# Designing a minibinder against elongation factor 1-beta

The target is elongation factor 1-beta from an unclassified member of Candidatus Bathyarchaeota: MGKLFVSMKVFPSDVNIDLEGLKERIKQALPESASMRKIQEEPVAFGLVALILHIVIPEEESGIMDLLEDRIKSVEGVSQVETLAMGRI

The starting binder is an 88-residue minibinder: GKISFDELRDYFDELKRITEYLGEIRVVVTAFVKRTKEEGSADIKEAIEFAKWIKKKAEGESEEYRKKLIKAADKLEKLLEKKLKENN

Here is the predicted structure of the unmutated complex.
């Protein structure tokens, strides 16, 4: 089965958000077929810190990207989600 | 120096309206406005940096949004510079 590597940027809704709590909520929201490989913190501006998610998903699962995006967007404390890159691995 | 949220409200409302669909800019503006509202005020020097940040990011937008953003952020910056002088 082929795998896709996906990089996504998540913007928190609040400057003062508990980033470790947000990371945990995001991990718990992933579809079962998605695997979190790494989360990096990226300062944006004025105390706001974005999360860069590195996720692996099955290439052949229909609708998995839309489900992934919807799940992450629905996490409490997420303001915006941007897909940065996708690639086969 | 501090400037109250009430003094900033109209300027913030204009920026929020212009940036509503502008991705990262919207997120940063929303977060800065929210923090200022919750705290009741903003640091004047930091708010000047915020206005300058918006103008720099506006350079990457389409001409229509770029012009609107620069104009709105410049109005905010001028208010803040006046307030900074008054607090000294």
């Amino acid at each position: 089965m082929g795998k896709l590597f996906v990089s996504m940027k998540v913007f928190p809704s609040d400057v003062n958000i508990d980033l470790e709590g947000l990371k945990e909520r995001i991990k718990q929201a992933l579809p079962e077929s998605a695997s979190m490989r790494k989360i990096q913190e990226e300062p944006v501006a004025f105390g706001l810190v974005a999360l860069i998610l590195h996720i692996v998903i099955p290439e052949e699962e229909s609708g998995i990207m839309d489900l992934l995006e919807d799940r992450i967007k629905s996490v409490e404390g997420v303001s915006q989600v941007e897909t940065l890159a996708m690639g086969r691995i | 120096g501090k400037i109250s949220f009430d003094e900033l409200r109209d300027y913030f409302d204009e920026l929020k309206r212009i940036t509503e669909y502008l991705g990262e800019i919207r997120v940063v503006v929303t977060a800065f406005v929210k923090r200022t509202k919750e705290e009741g005020s903003a640091d004047i020097k930091e708010a000047i940096e915020f206005a300058k940040w918006i103008k720099k990011k506006a350079e990457g937008e389409s001409e229509e949004y770029r012009k609107k953003l620069i104009k709105a952020a410049d109005k905010l910056e001028k208010l803040l510079e006046k307030k900074l002088k008054e607090n000294n």

The site on the target combines strands and loops. The strands present nonpolar Phe11, Val44, Ala45 and Leu48, along with polar Ser79, Gln80 and Glu82. One target loop runs from Ser13 through Asp14 and Val15 to Asn16, and another carries Phe46. The binder meets this surface with its second and third helices.

All structures and changes in binding described here are computed predictions, and none has been confirmed by measurement. Each design makes one or more replacements in the parent sequence, meaning the best binder sequence so far, and is compared with it.

## The middle of helix 2 and a position on helix 3

Owing to Ala31Val, the complex is predicted to strengthen. The binder's Ala31, on helix 2, rests against target Leu48, and valine keeps that contact while also reaching target Val15. Its extra methyl groups probably fill nonpolar space that alanine leaves open. The gain comes even though binder Arg35 loses its contact with target Val15 and its hydrogen bond to the backbone of target Phe46. Val31 enters the parent sequence.

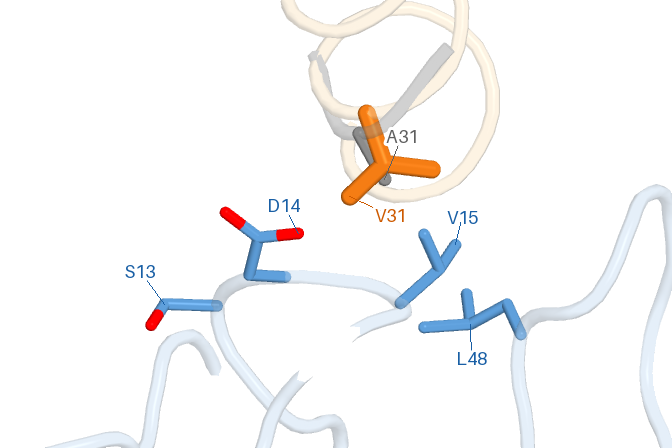
Ala31Val is shown near target Ser13, Asp14, Val15 and Leu48, with the old side chain gray, the new one orange and the target's residues blue. In every panel, a dashed line is a polar contact in that particular model; the description keeps to bonds found in a majority of the models.

The Glu59Lys design is expected to bind about as well as the parent sequence. Neither side chain at this helix 3 position makes lasting contact with the target, which probably explains why reversing the charge matters so little. Glu59 stays.

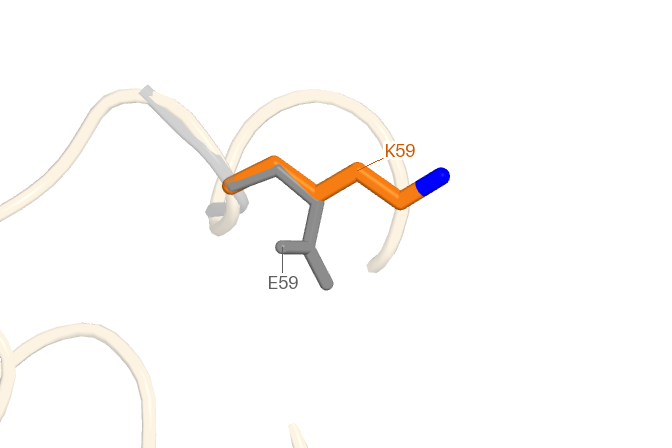
Glu59Lys is shown with no target residue close enough to be drawn.

## The target strand around Gln80

For Arg26Pro, the predicted verdict is weaker binding. The binder's Arg26, on helix 2, forms a hydrogen bond with target Gln80, whereas proline has no persistent partner. Binder Leu22 and the backbone of binder Gly23 pick up contacts with that glutamine, apparently without making up the loss. Proline also lacks the backbone amide hydrogen used within a helix, so it may disturb the local structure. The parent keeps Arg26.

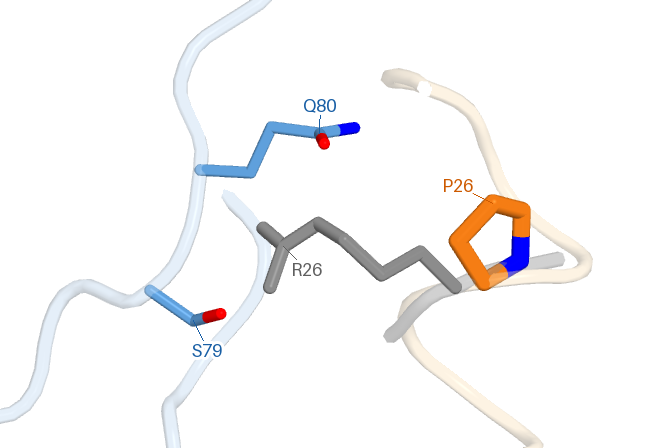
Arg26Pro is shown beside target Ser79 and Gln80.

With Gly23Ser, the modelled complex weakens. The binder's Gly23, on helix 2, only grazes target Gln80 and Glu82. Serine adds a hydrogen bond to that glutamate, but farther along the helix, binder Val31 loses touch with target Val15. The new bond may come at the expense of packing elsewhere, so it pays to inspect the whole interface after a replacement. This design is set aside.

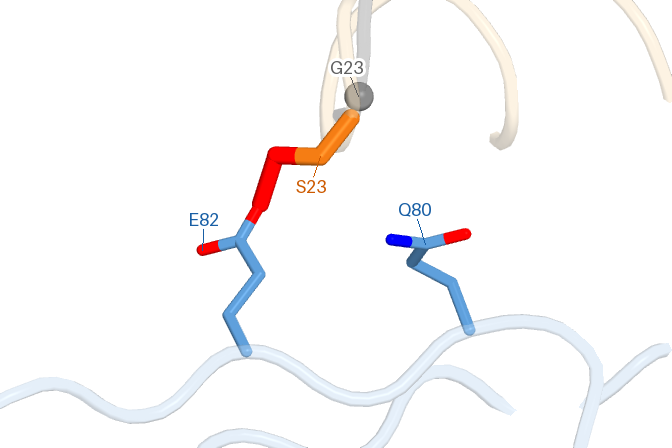
Gly23Ser is shown beside target Gln80 and Glu82.

## The target loops carrying Asp14 and Phe46

The Arg35His/Glu49Lys/Phe50Tyr design is predicted to be a far worse binder than the parent sequence. In the parent, Arg35 on helix 2 and Glu49 on helix 3 lie at the fringe of target Phe46, while binder Phe50 sits against it. The new design cannot be placed on the target with confidence, so its contacts offer no explanation, and no single replacement can be blamed. None is kept.

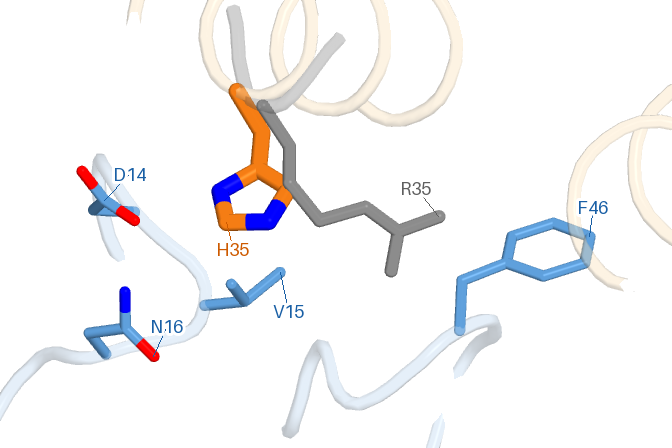
Arg35His is shown with target Asp14, Val15, Asn16 and Phe46.

The computed verdict on Glu38Arg is improved binding. The binder's Glu38, on helix 2, holds a negative charge close to the negative charge of target Asp14. Arginine turns that likely repulsion into a salt bridge. Meanwhile, binder Lys34 gives up its own salt bridge with the aspartate and forms a hydrogen bond to the backbone of target Ser13, so both basic side chains have a partner on the loop. Arg38 is carried forward with Val31.

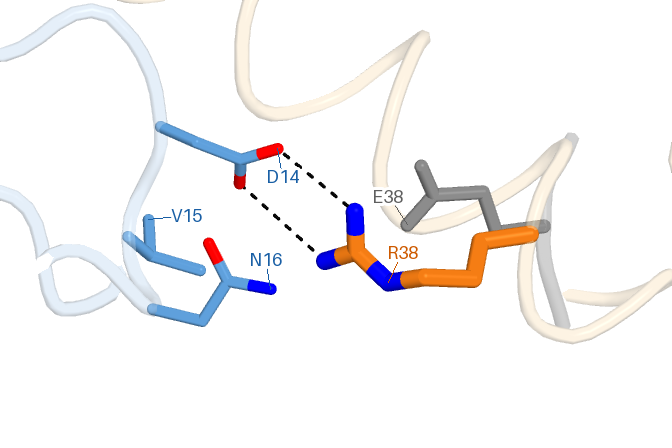
Glu38Arg is shown beside target Asp14, Val15 and Asn16.

As a result of Phe32Leu, the complex is predicted to weaken sharply. Both side chains at this helix 2 position contact target Phe46, but branched leucine may be a poor substitute for a flat ring against another aromatic ring. Other contacts shift too: binder Val27 leaves target Leu48 and touches target Ser79, to which binder Arg26 gains a hydrogen bond. This suggests that the helix sits differently. Phe32 stays.

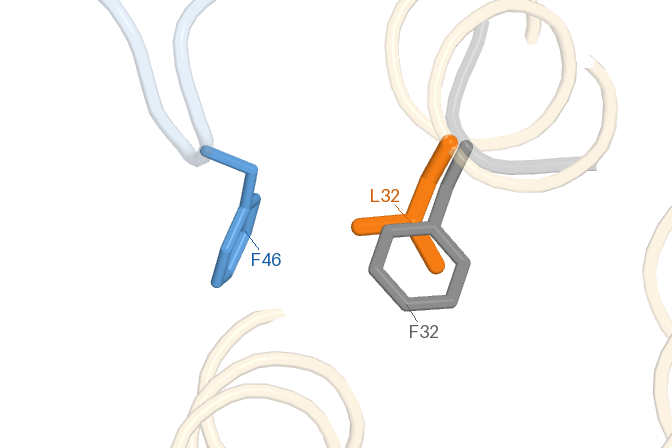
Phe32Leu is shown next to target Phe46.

## The target surface between Phe11 and Gln80

The Val27Ile/Trp53Phe/Ser62Pro design is modelled as a worse binder than the parent sequence. On helix 2, Ile27 meets target Phe11, Leu48 and Gln80, just as valine does. On helix 3, Phe53 retains tryptophan's contacts with target Ala45 and Phe46. Binder position 62, in a loop, has no stable contact before or after. The unchanged partners do not explain the loss, and all three replacements are dropped.

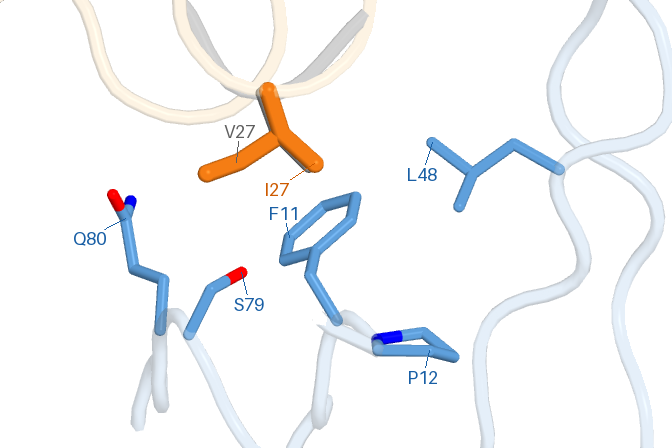
Val27Ile is shown among target Phe11, Pro12, Leu48, Ser79 and Gln80.

For Asp10Pro/Gly23Ser/Val27Ala, the prediction is stronger binding. Binder position 10, on helix 1, makes no sustained target contact as either residue. Binder Ser23 now lies against target Glu82, and the smaller Ala27 keeps target Phe11 and Gln80 while releasing Leu48. Binder Arg26 trades its hydrogen bond with target Gln80 for a packing contact.

Gly23Ser alone was unfavorable in an earlier parent, so either its effect depends on its neighbors or the other replacements outweigh it. A smaller residue at position 27 might let the helix settle more comfortably, but this design cannot assign the credit. All three replacements join the parent sequence.

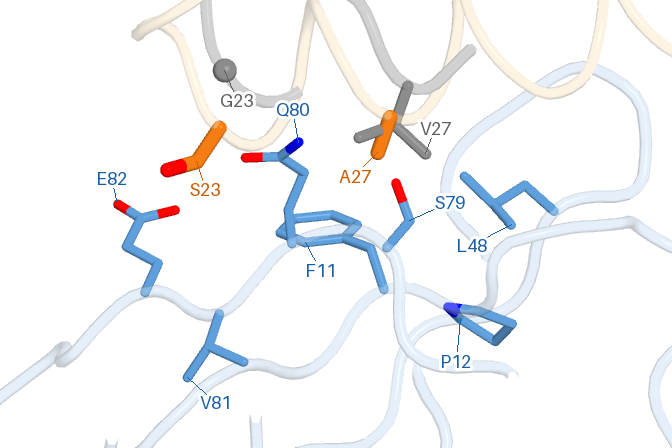
Val27Ala and Gly23Ser are shown with target residues including Phe11, Leu48, Gln80 and Glu82.

## Along the binding face of helix 2

With Phe32Tyr, the complex is expected to hold about as well as before. Tyrosine preserves the ring contact with target Phe46. Binder Val28 and Glu49 lose their contacts with that residue, while binder Ser23 gains a hydrogen bond to target Glu82. Set beside the leucine result, this suggests that an aromatic ring matters here and an added hydroxyl is tolerated. The parent retains Phe32.

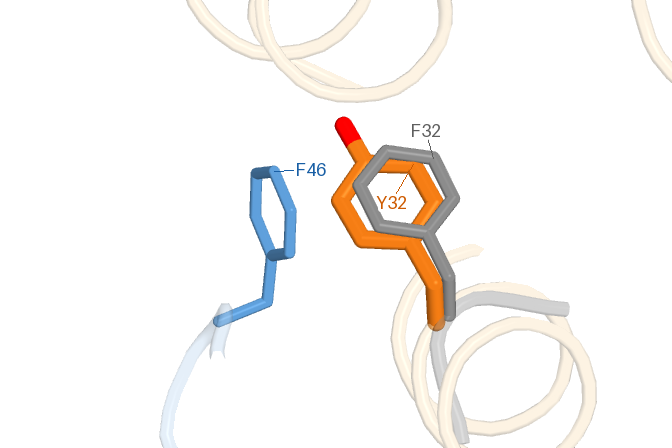
Phe32Tyr is shown next to target Phe46.

The Arg38Ile design is predicted to bind less well than the parent sequence. Uncharged isoleucine cannot keep the salt bridge to target Asp14 and finds no other lasting contact. Binder Lys34 returns to that aspartate, leaving the backbone of target Ser13. Since isoleucine also avoids the original charge repulsion, arginine's advantage probably includes the attraction it supplies. Arg38 stays.

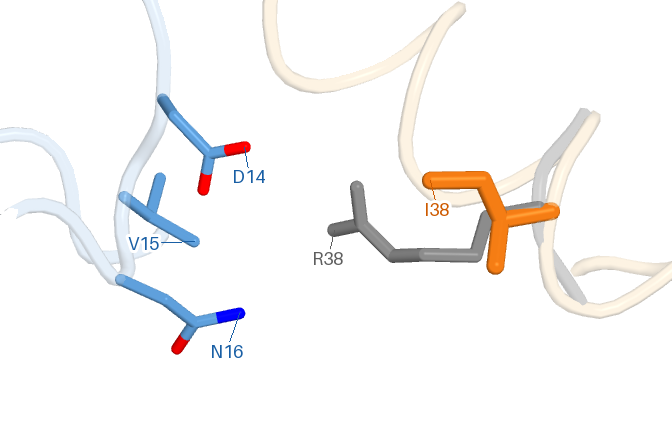
Arg38Ile is shown beside target Asp14, Val15 and Asn16.

The modelled verdict on Ala27Gly is much weaker binding. The binder's Ala27 nestles against target Phe11 and Gln80, whereas glycine only brushes those residues and target Leu48. Losing the methyl group probably leaves a gap, and glycine's flexibility may also destabilize the helix. Ala27 is retained.

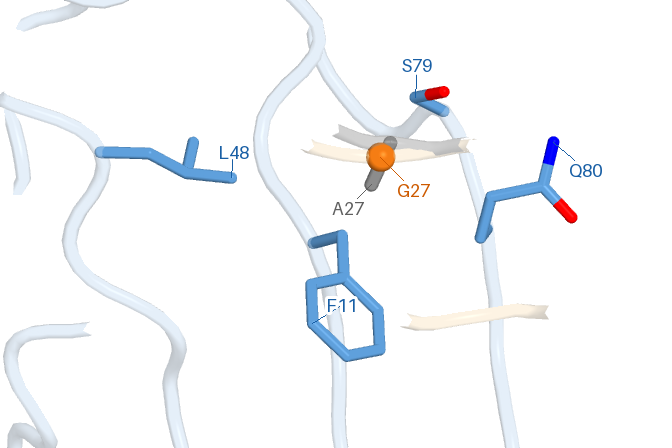
Ala27Gly is shown among target Phe11, Leu48, Ser79 and Gln80.

Owing to Arg26Lys/Phe32Val/Lys34Asn, the computed complex weakens. Each new side chain keeps its predecessor's partner: Lys26 touches target Gln80, Val32 touches target Phe46, and Asn34 hydrogen-bonds to the backbone of target Ser13. However, binder Glu46 and Glu49 both lose contact with target Phe46. Removal of the ring at position 32 is a plausible cause, given the leucine result, but it is not isolated here. The parent is unchanged.

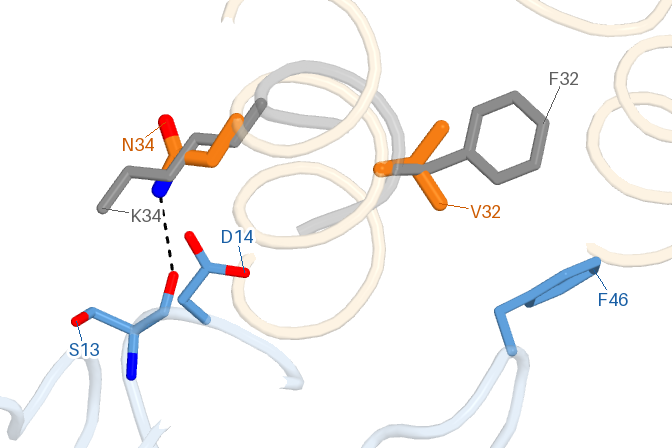
Lys34Asn and Phe32Val are shown with target Ser13, Asp14 and Phe46.

The Arg35Lys design is predicted to be about as good a binder as the parent sequence. In this parent, Arg35 only skims target Phe46, and lysine keeps the positive charge without a regular contact. There seems to be little to lose in the exchange, and Arg35 stays.

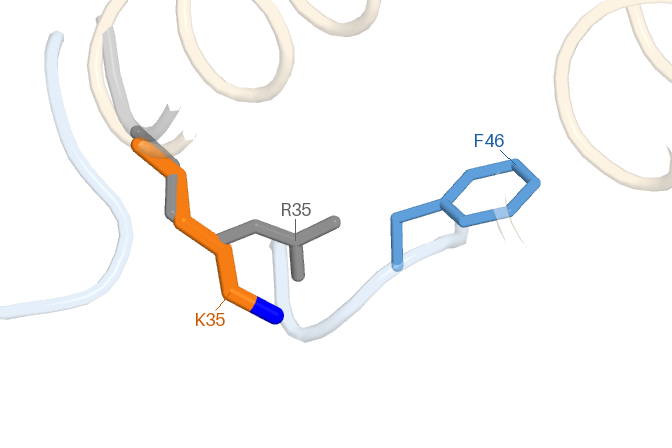
Arg35Lys is shown near target Phe46.

For Arg26Glu/Val31Ile/Phe32Tyr, predicted binding worsens. Binder Glu26 hydrogen-bonds to target Gln80, where arginine makes a packing contact. Binder Ile31 keeps valine's contacts with target Asp14, Val15 and Leu48 and adds target Phe46, which binder Tyr32 still touches. Binder Ser23 switches from packing against target Glu82 to hydrogen bonding with it. Tyrosine alone was neutral, so suspicion falls on the charge reversal at position 26 or crowding at position 31, though the contacts establish neither. The design is not kept.

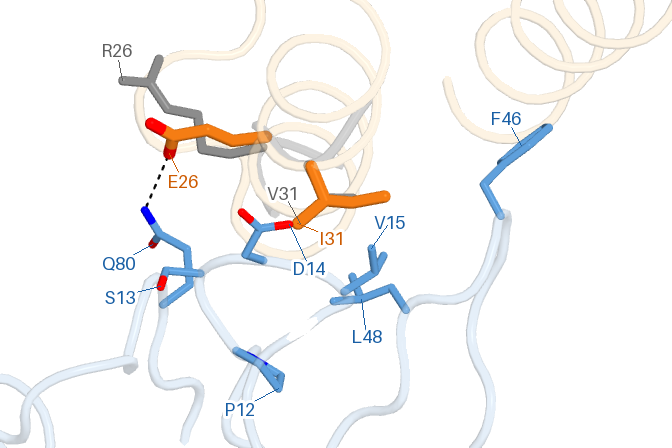
Val31Ile and Arg26Glu are shown with target residues including Asp14, Val15, Phe46, Leu48 and Gln80.

## Helices 2 and 3 at the target's Phe11 and Phe46

After Glu46Asn, the complex is predicted to remain about as stable as before. The binder's Glu46, on helix 3, leans against the target's Phe46, and the shorter asparagine hardly reaches it. That contact therefore seems to contribute little. The parent keeps Glu46.

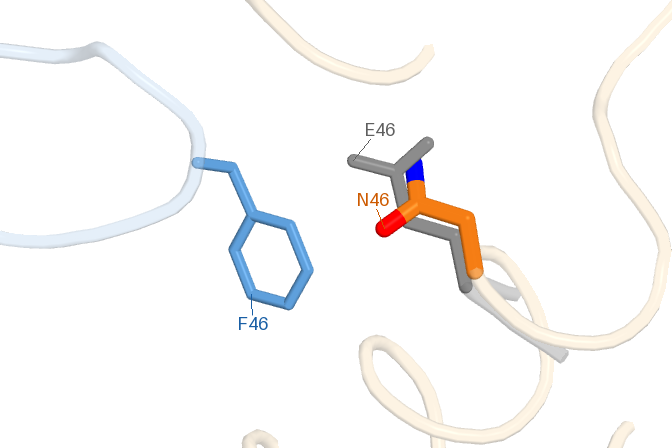
The binder's Glu46Asn is shown beside the target's Phe46.

The Ala27Gly/Glu46Tyr/Glu49Gly design is expected to bind far less well than the parent sequence. Binder Gly27 exchanges alanine's packing for glancing contacts with target Phe11, Leu48, Ser79 and Gln80. Binder Tyr46 maintains the contact with target Phe46, but Gly49 largely gives it up. Binder Val28 also loses target Ala45, and binder Lys34 loses its hydrogen bond to target Ser13. Ala27Gly alone caused a large predicted loss and could account for this one, leaving the other two effects uncertain. None is carried forward.

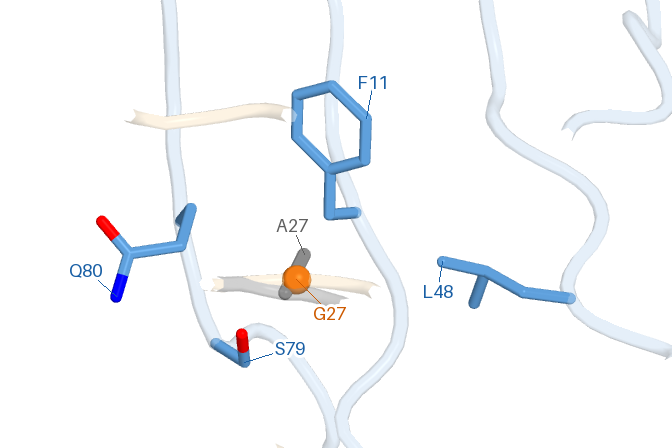
Ala27Gly is shown with target Phe11, Leu48, Ser79 and Gln80.

The computed verdict on Glu49Asn is essentially unchanged binding. Asparagine, like glutamate, rests against target Phe46 from helix 3, which suggests that this contact does not need a negative charge. Glu49 stays.

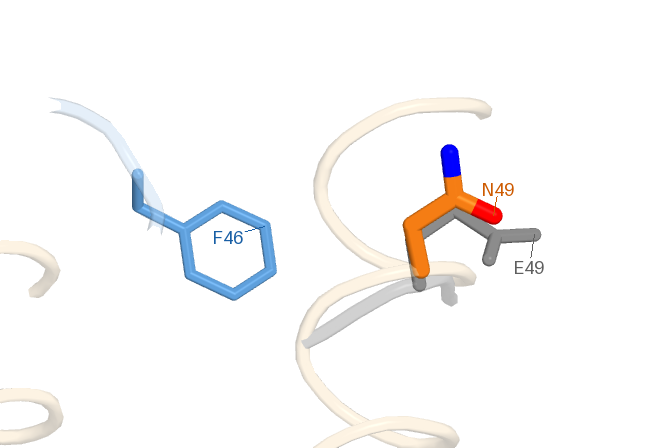
Glu49Asn is shown next to target Phe46.

## The interface as a whole

The best design carries Asp10Pro/Gly23Ser/Val27Ala/Ala31Val/Glu38Arg. It is predicted to bind far better than the starting binder, and its interface is modelled with confidence.

Its sequence is: GKISFDELRPYFDELKRITEYLSEIRAVVTVFVKRTKREGSADIKEAIEFAKWIKKKAEGESEEYRKKLIKAADKLEKLLEKKLKENN

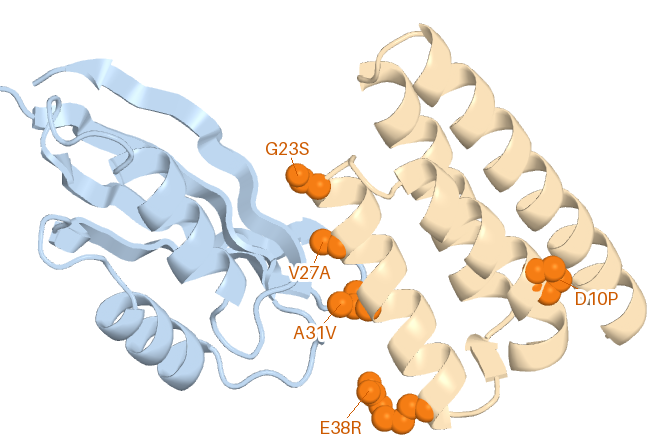
The whole final complex is shown with the target pale blue, the binder pale orange and the side chains that differ from the start as orange spheres.

The predictions favor a helix 2 with closely fitted nonpolar side chains. Binder position 31 suits valine, which reaches target Val15 and Leu48. Position 27 needs at least a methyl group against target Phe11 and Gln80. Alanine serves there, although its advantage over valine was seen only together with Ser23 and Pro10. Among the polar positions, the predictions favor Arg38 opposite target Asp14, with Lys34 reaching the backbone of target Ser13 and Arg26 beside target Gln80.

Target Phe46 appears to want an aromatic partner at binder position 32, either phenylalanine or tyrosine. Binder Val28, Phe50 and Trp53 also surround it, though their individual contributions remain untested. Binder positions 35, 46, 49 and 59 tolerate the single replacements tried. The predictions argue against glycine at 27, proline at 26, an aliphatic residue at 32, and an acidic or nonpolar residue at 38.